# A minibinder against the UPF0102 protein GX462_07405

The binder covered a helical face of the Thermotogota UPF0102 protein GX462_07405, where leucines lay among arginine, glutamine and histidine side chains. It also reached an arginine-bearing loop, a short stretch of strand and the target's C-terminal tail. All structures and outcomes here came from computational models, and none was checked by experiment.

Target sequence: MSDSGSRSRGRPSQSVPSGEDFSQGSRSGARYEEVCAEYLRKQGYSILERNFSTRLGEIDIIAMDGEDIVFFEVKGGKEDPPPFTRVTPAKLRRILLTVQHYLHHHPEQRYCHVRVDVLSITLPDLKIRHFKDVTAH

Starting design, a 67-residue minibinder: MVEKFSQFKFFSSGQIELLLMFFKYIDNLEQLKETLKEYLRDYPEDYREKFLKTAVKMYKKYEKLQQ

Here is the predicted structure of the unmutated complex.
Amino acid sequence: MSDSGSRSRGRPSQSVPSGEDFSQGSRSGARYEEVCAEYLRKQGYSILERNFSTRLGEIDIIAMDGEDIVFFEVKGGKEDPPPFTRVTPAKLRRILLTVQHYLHHHPEQRYCHVRVDVLSITLPDLKIRHFKDVTAH
Amino acid sequence: MVEKFSQFKFFSSGQIELLLMFFKYIDNLEQLKETLKEYLRDYPEDYREKFLKTAVKMYKKYEKLQQ
């Protein structure tokens, strides 16, 4: 048994700070994701992983919704974003390949229906809008 | 639609569904190959070859069904 797991060395999964901005923006981003994660739990989702990262991109939240495995992009700001038009084709390519990488390493989820959703959280009231299935599948 | 691609056994049903979503954002075969080569850069060579070969066959079928 070759153990490809040794290649995971150095991945961001260790939650080690990257030395990036520690400003209030960084704390606000973590707060937004936690609020969104709590929202999803209350809606009955089972959270599988948060802040999954690869060389190509990041997935903010990965969760199960029944037979669907759902990959969430979390967006925060003062304005309510349009549904799927805020995600460019280039961004979607990266997200979908990041999802493909996740499925490669998680055989138990390979039979699930795949869905990509956006959660928009609007300041200051922390109102969440949930845009389901933004890839138009 | 995923059912029309079930012959591609290298991928699971979820992976097929995902690739079909991905193909919507690919303009042509050359772009597909370049994008996948970059994605597969850190994968073992035999896996990269199988992945790319299979994905190219899927993409060609996908394009035909869009006609």
């Amino acid at each position: 048994m070759s153990d490809s797991g040794s290649r995971s060395r150095g991945r961001p999964s260790q939650s080690v700070p990257s030395g990036e901005d520690f400003s209030q923006g960084s704390r606000s981003g973590a707060r937004y994701e936690e609020v969104c994660a709590e929202y999803l739990r209350k809606q009955g989702y089972s959270i599988l992983e948060r802040n999954f990262s690869t060389r190509l991109g990041e997935i903010d939240i990965i969760a199960m919704d029944g037979e669907d495995i759902v990959f969430f992009e979390v967006k925060g700001g003062k304005e309510d974003p349009p549904p799927f038009t805020r995600v460019t084709p280039a961004k979607l390519r990266r997200i979908l390949l990041t999802v493909q990488h996740y499925l490669h390493h998680h055989p138990e989820q390979r039979y699930c229906h795949v869905r990509v959703d956006v959660l928009s959280i609007t300041l200051p009231d922390l109102k969440i809008r949930h845009f389901k299935d933004v890839t138009a599948h | 639609m995923v059912e029309k691609f079930s012959q591609f056994k290298f991928f699971s049903s979820g992976q097929i569904e995902l690739l079909l979503m991905f193909f919507k954002y690919i303009d042509n075969l050359e772009q597909l190959k370049e994008t996948l080569k970059e994605y597969l850069r850190d994968y073992p060579e035999d896996y990269r070859e199988k992945f790319l070969k299979t994905a190219v066959k899927m993409y060609k079928k996908y394009e035909k069904l869009q006609q």

The binder's first helix lay against the target from P89 to L103 and also met R110, V114 and T135. Its second helix and the following loop faced target R55 and H101, while its third helix reached Q100 and H104. Each step made one mutation in the working design, meaning the best-ranked sequence up to that point, and was compared with it.

## The R55 loop and the helical face

Step 1, Y39P, ranked far worse than the starting design. In the binder's second helix, Y39 had rested against target L56, L97, Q100 and H101, with hydrogen bonds from its backbone to R55 and from its side chain to the backbone of H101. Proline kept only the leucine contacts. Elsewhere, binder Q15 came away from target Q100 and L103, and binder R41 from target R55. Proline was probably too short to span this site, and its lack of a backbone NH may also have disturbed the helix.

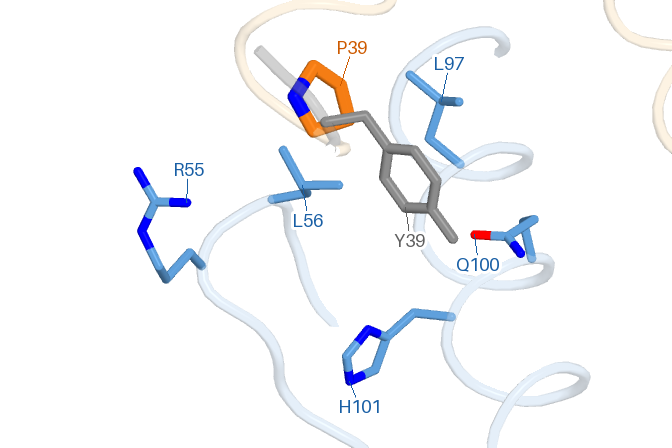
Y39P near target R55, L56, L97, Q100 and H101, with the old side chain in gray, the new one in orange and target residues in blue. These views use one predicted model apiece and draw its polar contacts as dashes; only those that persist from model to model count as bonds in the text.

In step 2, E38K was predicted to weaken binding severely. Binder E38, also in the second helix, had formed a salt bridge and a backbone hydrogen bond with target R55. The lysine variant could not be placed reliably on the target, so its contacts were unknown. Charge reversal was the likely cause, since it put a positive group where the arginine had found a negative partner.

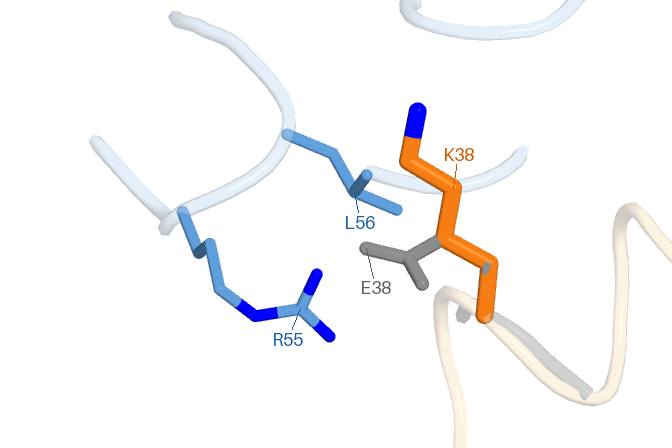
E38K laid onto the earlier design's pose, with target R55 and L56.

For I26V in step 3, the predicted effect was strongly negative. Binder I26, in the loop after the first helix, had leaned on target R93, and with valine the model found no dependable binding position. An arginine's hydrocarbon stem can support a nonpolar side chain, and valine may have fallen short of it. Still, that contact hardly explained so large a penalty for removing one methylene group.

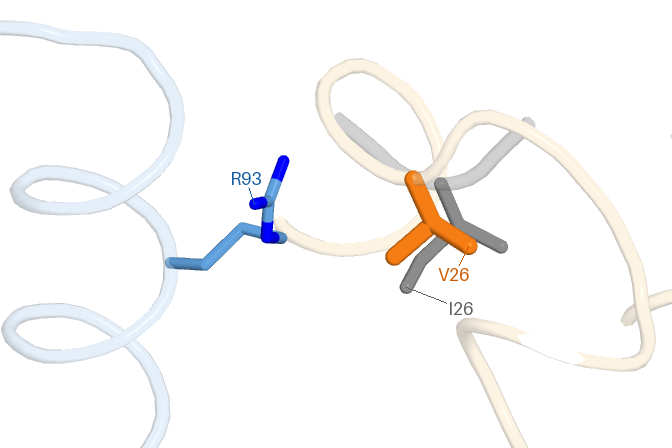
I26V beside target R93.

Step 4 tried Y39E, and computed binding fell sharply. The placement of this variant was uncertain. Glutamate can accept hydrogen bonds, but it would have brought a charge beside target L56 and L97 and could not donate a bond to a backbone carbonyl as tyrosine can. Together with the proline result, this suggested that the site needed tyrosine's broad ring, its hydroxyl, or both.

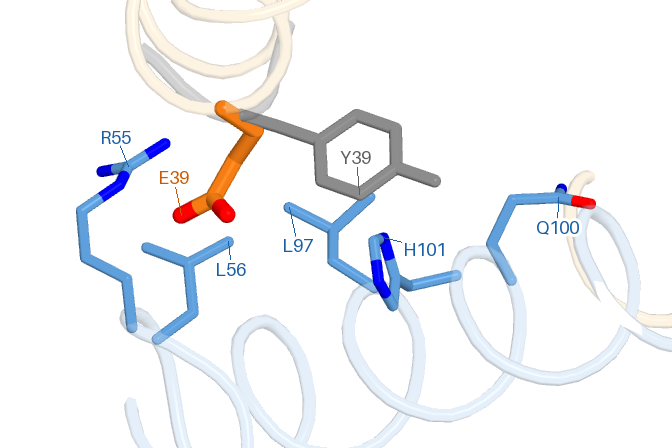
Y39E laid onto the earlier design's pose, with target R55, L56, L97, Q100 and H101.

## H104 and the target's tail

Y47H, in step 5, was predicted to destabilize the complex greatly. From the binder's third helix, Y47 had both lain against target H104 and hydrogen-bonded to it. Histidine only grazed that residue. Although also aromatic and able to form hydrogen bonds, it is shorter than tyrosine and apparently lacked the reach to do either job here.

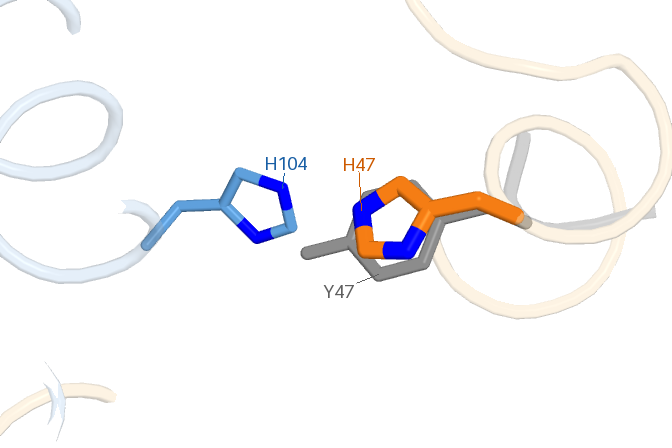
Y47H beside target H104.

Step 6 introduced K24I, which ranked much worse. Binder K24, in the first helix, had hydrogen-bonded to the backbone of target T135 and A136. The model gave no trustworthy arrangement for the mutant complex. Isoleucine has no side-chain donor, so it presumably removed a tether to the target's tail, and its branched shape was a poor substitute for a long, flexible lysine.

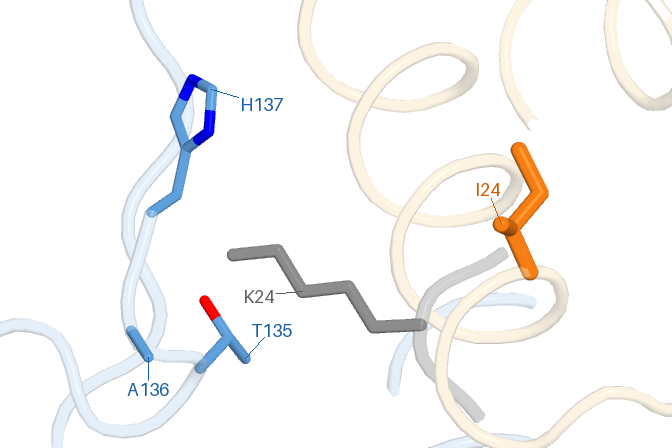
K24I laid onto the earlier design's pose, with target T135, A136 and H137.

With Y47N in step 7, computed binding again went down steeply. Asparagine offered hydrogen-bonding groups, but on a short side chain with no ring to set against target H104. How this variant sat on the target was unresolved, so insufficient reach and surface remained an inference, consistent with the histidine result.

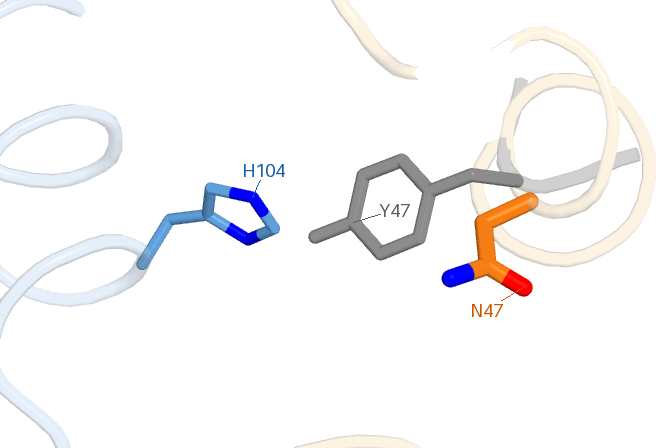
Y47N laid onto the earlier design's pose, with target H104.

## Along the binder's first and second helices

The predicted effect of L18F in step 8 was large and negative. Binder L18, in the first helix, had nestled among target L96, V99 and Q100, and the phenylalanine variant had no well-defined position. Since both side chains are nonpolar, shape was the more plausible problem: a larger, rigid ring may not have fitted the space that leucine occupied.

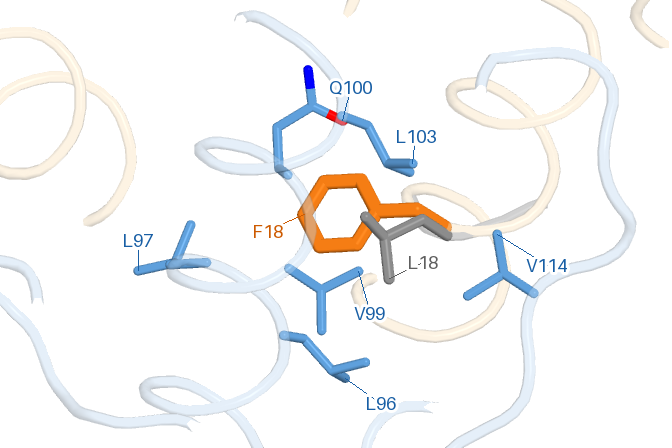
L18F among target L96, L97, V99, Q100, L103 and V114.

Step 9, K33I, was predicted to stabilize the complex. Position 33 lay in the binder's second helix, and neither lysine nor isoleucine made a persistent contact with the target, so the interface did not explain the gain. An effect on the binder's own packing or charge was possible but unproven. K33I was carried into the working design.

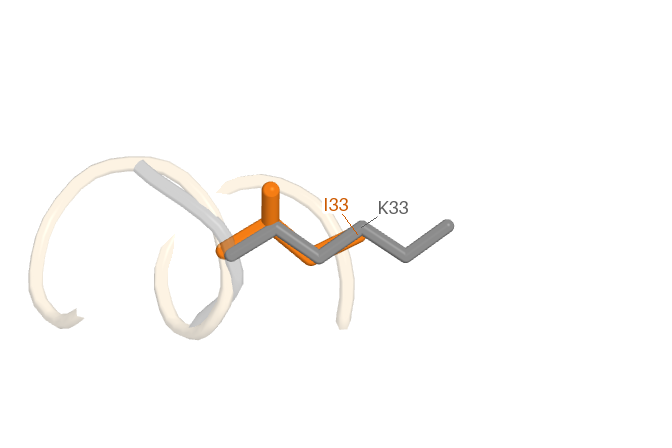
K33I, with no target residue close enough to be drawn.

F22M in step 10 left the ranking essentially unchanged. Binder F22, in the first helix, had contacted target R93, L96 and L97, and methionine met the same residues. Nearby, binder L18 traded target L96 for L103 and V114. A flexible nonpolar chain seemed able to stand in for the aromatic ring, but it brought no clear advantage and the working design kept F22.

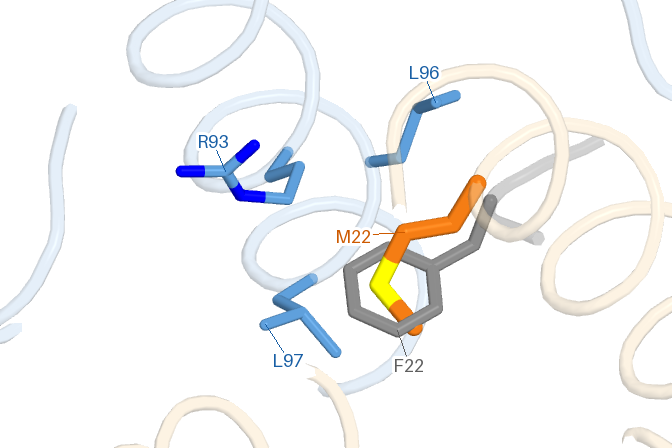
F22M against target R93, L96 and L97.

## The third helix at H104

In step 11, Y47Q ranked far below the working design. Glutamine preserved the hydrogen bond to target H104 but lost the close packing that tyrosine had provided. This suggested that the hydrogen bond alone was insufficient, and that the large ring mattered too, whether against H104 or in supporting the binder's own fold.

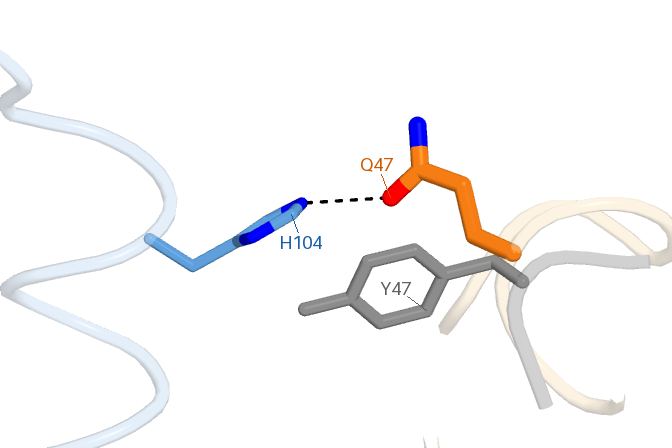
Y47Q beside target H104.

Step 12 repeated Y47H, now with K33I present, and the mutation was predicted to weaken binding greatly. Where histidine had earlier brushed target H104, this time the binder's position as a whole was in doubt. K33I had not made the substitution tolerable, and every replacement for Y47 pointed to a need for tyrosine's combination of length, ring surface and hydroxyl.

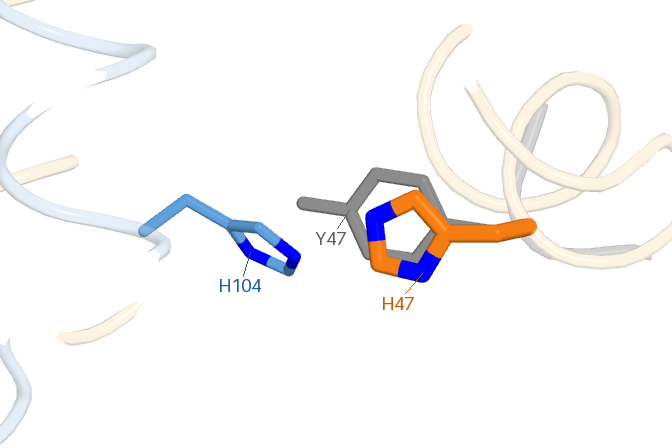
Y47H in the design carrying K33I, beside target H104.

## The patch around R93, L96 and L97

Computed binding dropped a long way with F22R in step 13. The model could not settle the arginine variant on the target. Phenylalanine had covered target L96 and L97 alongside R93, so arginine would have put a positive charge on a nonpolar patch and next to another positive charge. Either could have accounted for the loss.

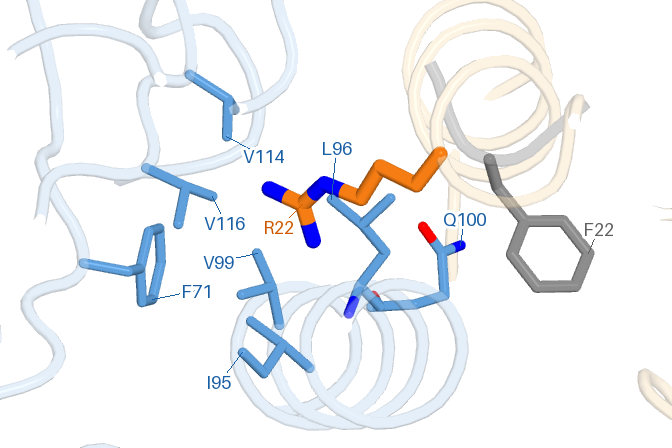
F22R laid onto the earlier design's pose, with target F71, I95, L96, V99, Q100, V114 and V116.

F22L, in step 14, was predicted to strengthen binding. Leucine kept the contact with target R93 but gave up those with L96 and L97, while binder L18 again moved from target L96 to L103 and V114. That shift could not explain the gain by itself, because it had also accompanied the neutral F22M. Across the variants, position 22 seemed to need an uncharged, nonpolar side chain, with leucine's compact shape and helix preference perhaps giving it the edge. F22L joined K33I in the working design.

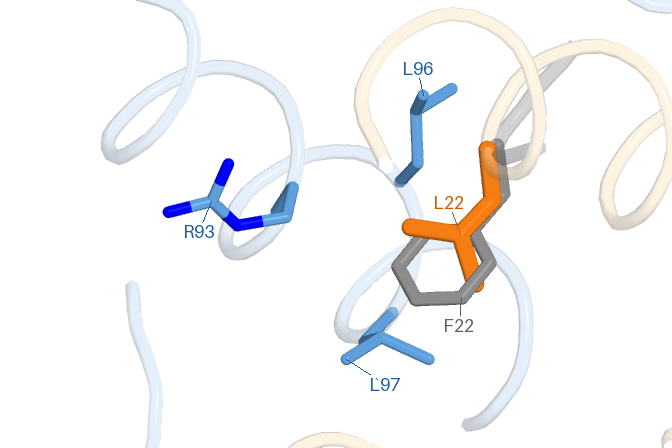
F22L near target R93, L96 and L97.

## Q100 and the R110 loop

Step 15 made F51L, which ranked worse. Binder F51, in the third helix, had rested on target Q100, and leucine made only a glancing contact there. The first helix also readjusted: binder L18 returned to target L96 and left L103 and V114, binder L22 picked up L96, and binder Q15 reached target R110. These additions evidently did not compensate. The larger ring probably filled the space beside Q100 better, so F51 stayed.

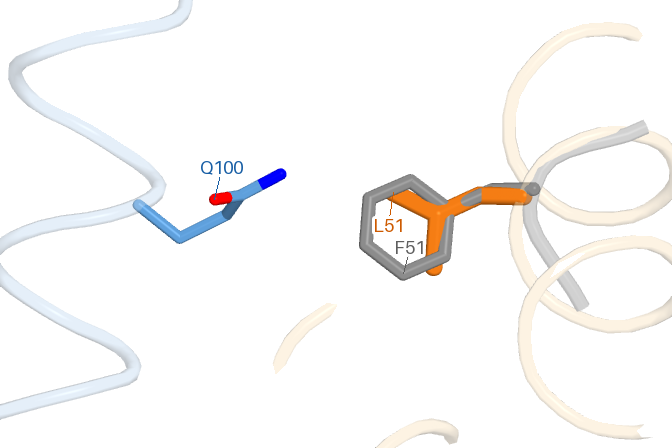
F51L beside target Q100.

For S12A in step 16, the predicted effect was positive. Binder S12, in the loop before the first helix, had hydrogen-bonded to the backbone of target R110 and touched R110 and Y111. Alanine lost the bond but stayed against both residues, and binder Q15 gained a contact with R110. The serine's bond may have been worth little, since polar groups must shed water to pair, and a methyl group may have allowed a closer fit. S12A was retained.

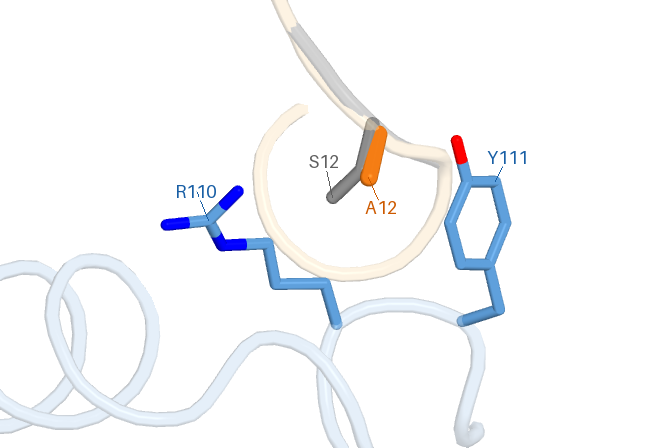
S12A beside target R110 and Y111.

## What this surface wanted from a binder

The best design carried S12A/F22L/K33I. It ranked far better than the starting design, and its interface was modelled with confidence.

Final sequence: MVEKFSQFKFFASGQIELLLMLFKYIDNLEQLIETLKEYLRDYPEDYREKFLKTAVKMYKKYEKLQQ

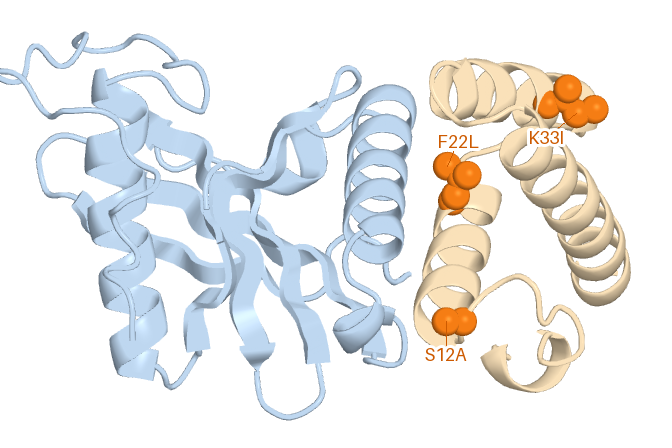
The whole final complex, with the target in pale blue, the binder in pale orange and the side chains that differ from the start as orange spheres.

Along the target's helical face, the predictions favored nonpolar side chains of well-matched size: leucine at binder positions 18 and 22, isoleucine at 26 and phenylalanine at 51. They favored tyrosine at binder 39 and 47, where it combined packing with hydrogen bonds at target H101 and H104. Toward the edges, they favored glutamate at binder 38 opposite target R55, lysine at 24 for the tail backbone, and alanine at 12 beside target R110. Isoleucine was preferred at binder 33, away from the interface.

Binder G14 and E17 also hydrogen-bonded to the target backbone, Q15, M21 and Y25 added packing, D42 paired with target R55, and Y43 met target H101 and H104. These positions were never mutated, so their preferences remained unknown.

The predictions argued against positive charge at binder 22 or 38, extra bulk at 18, a side chain without a donor at 24, and smaller replacements at 26, 39, 47 or 51.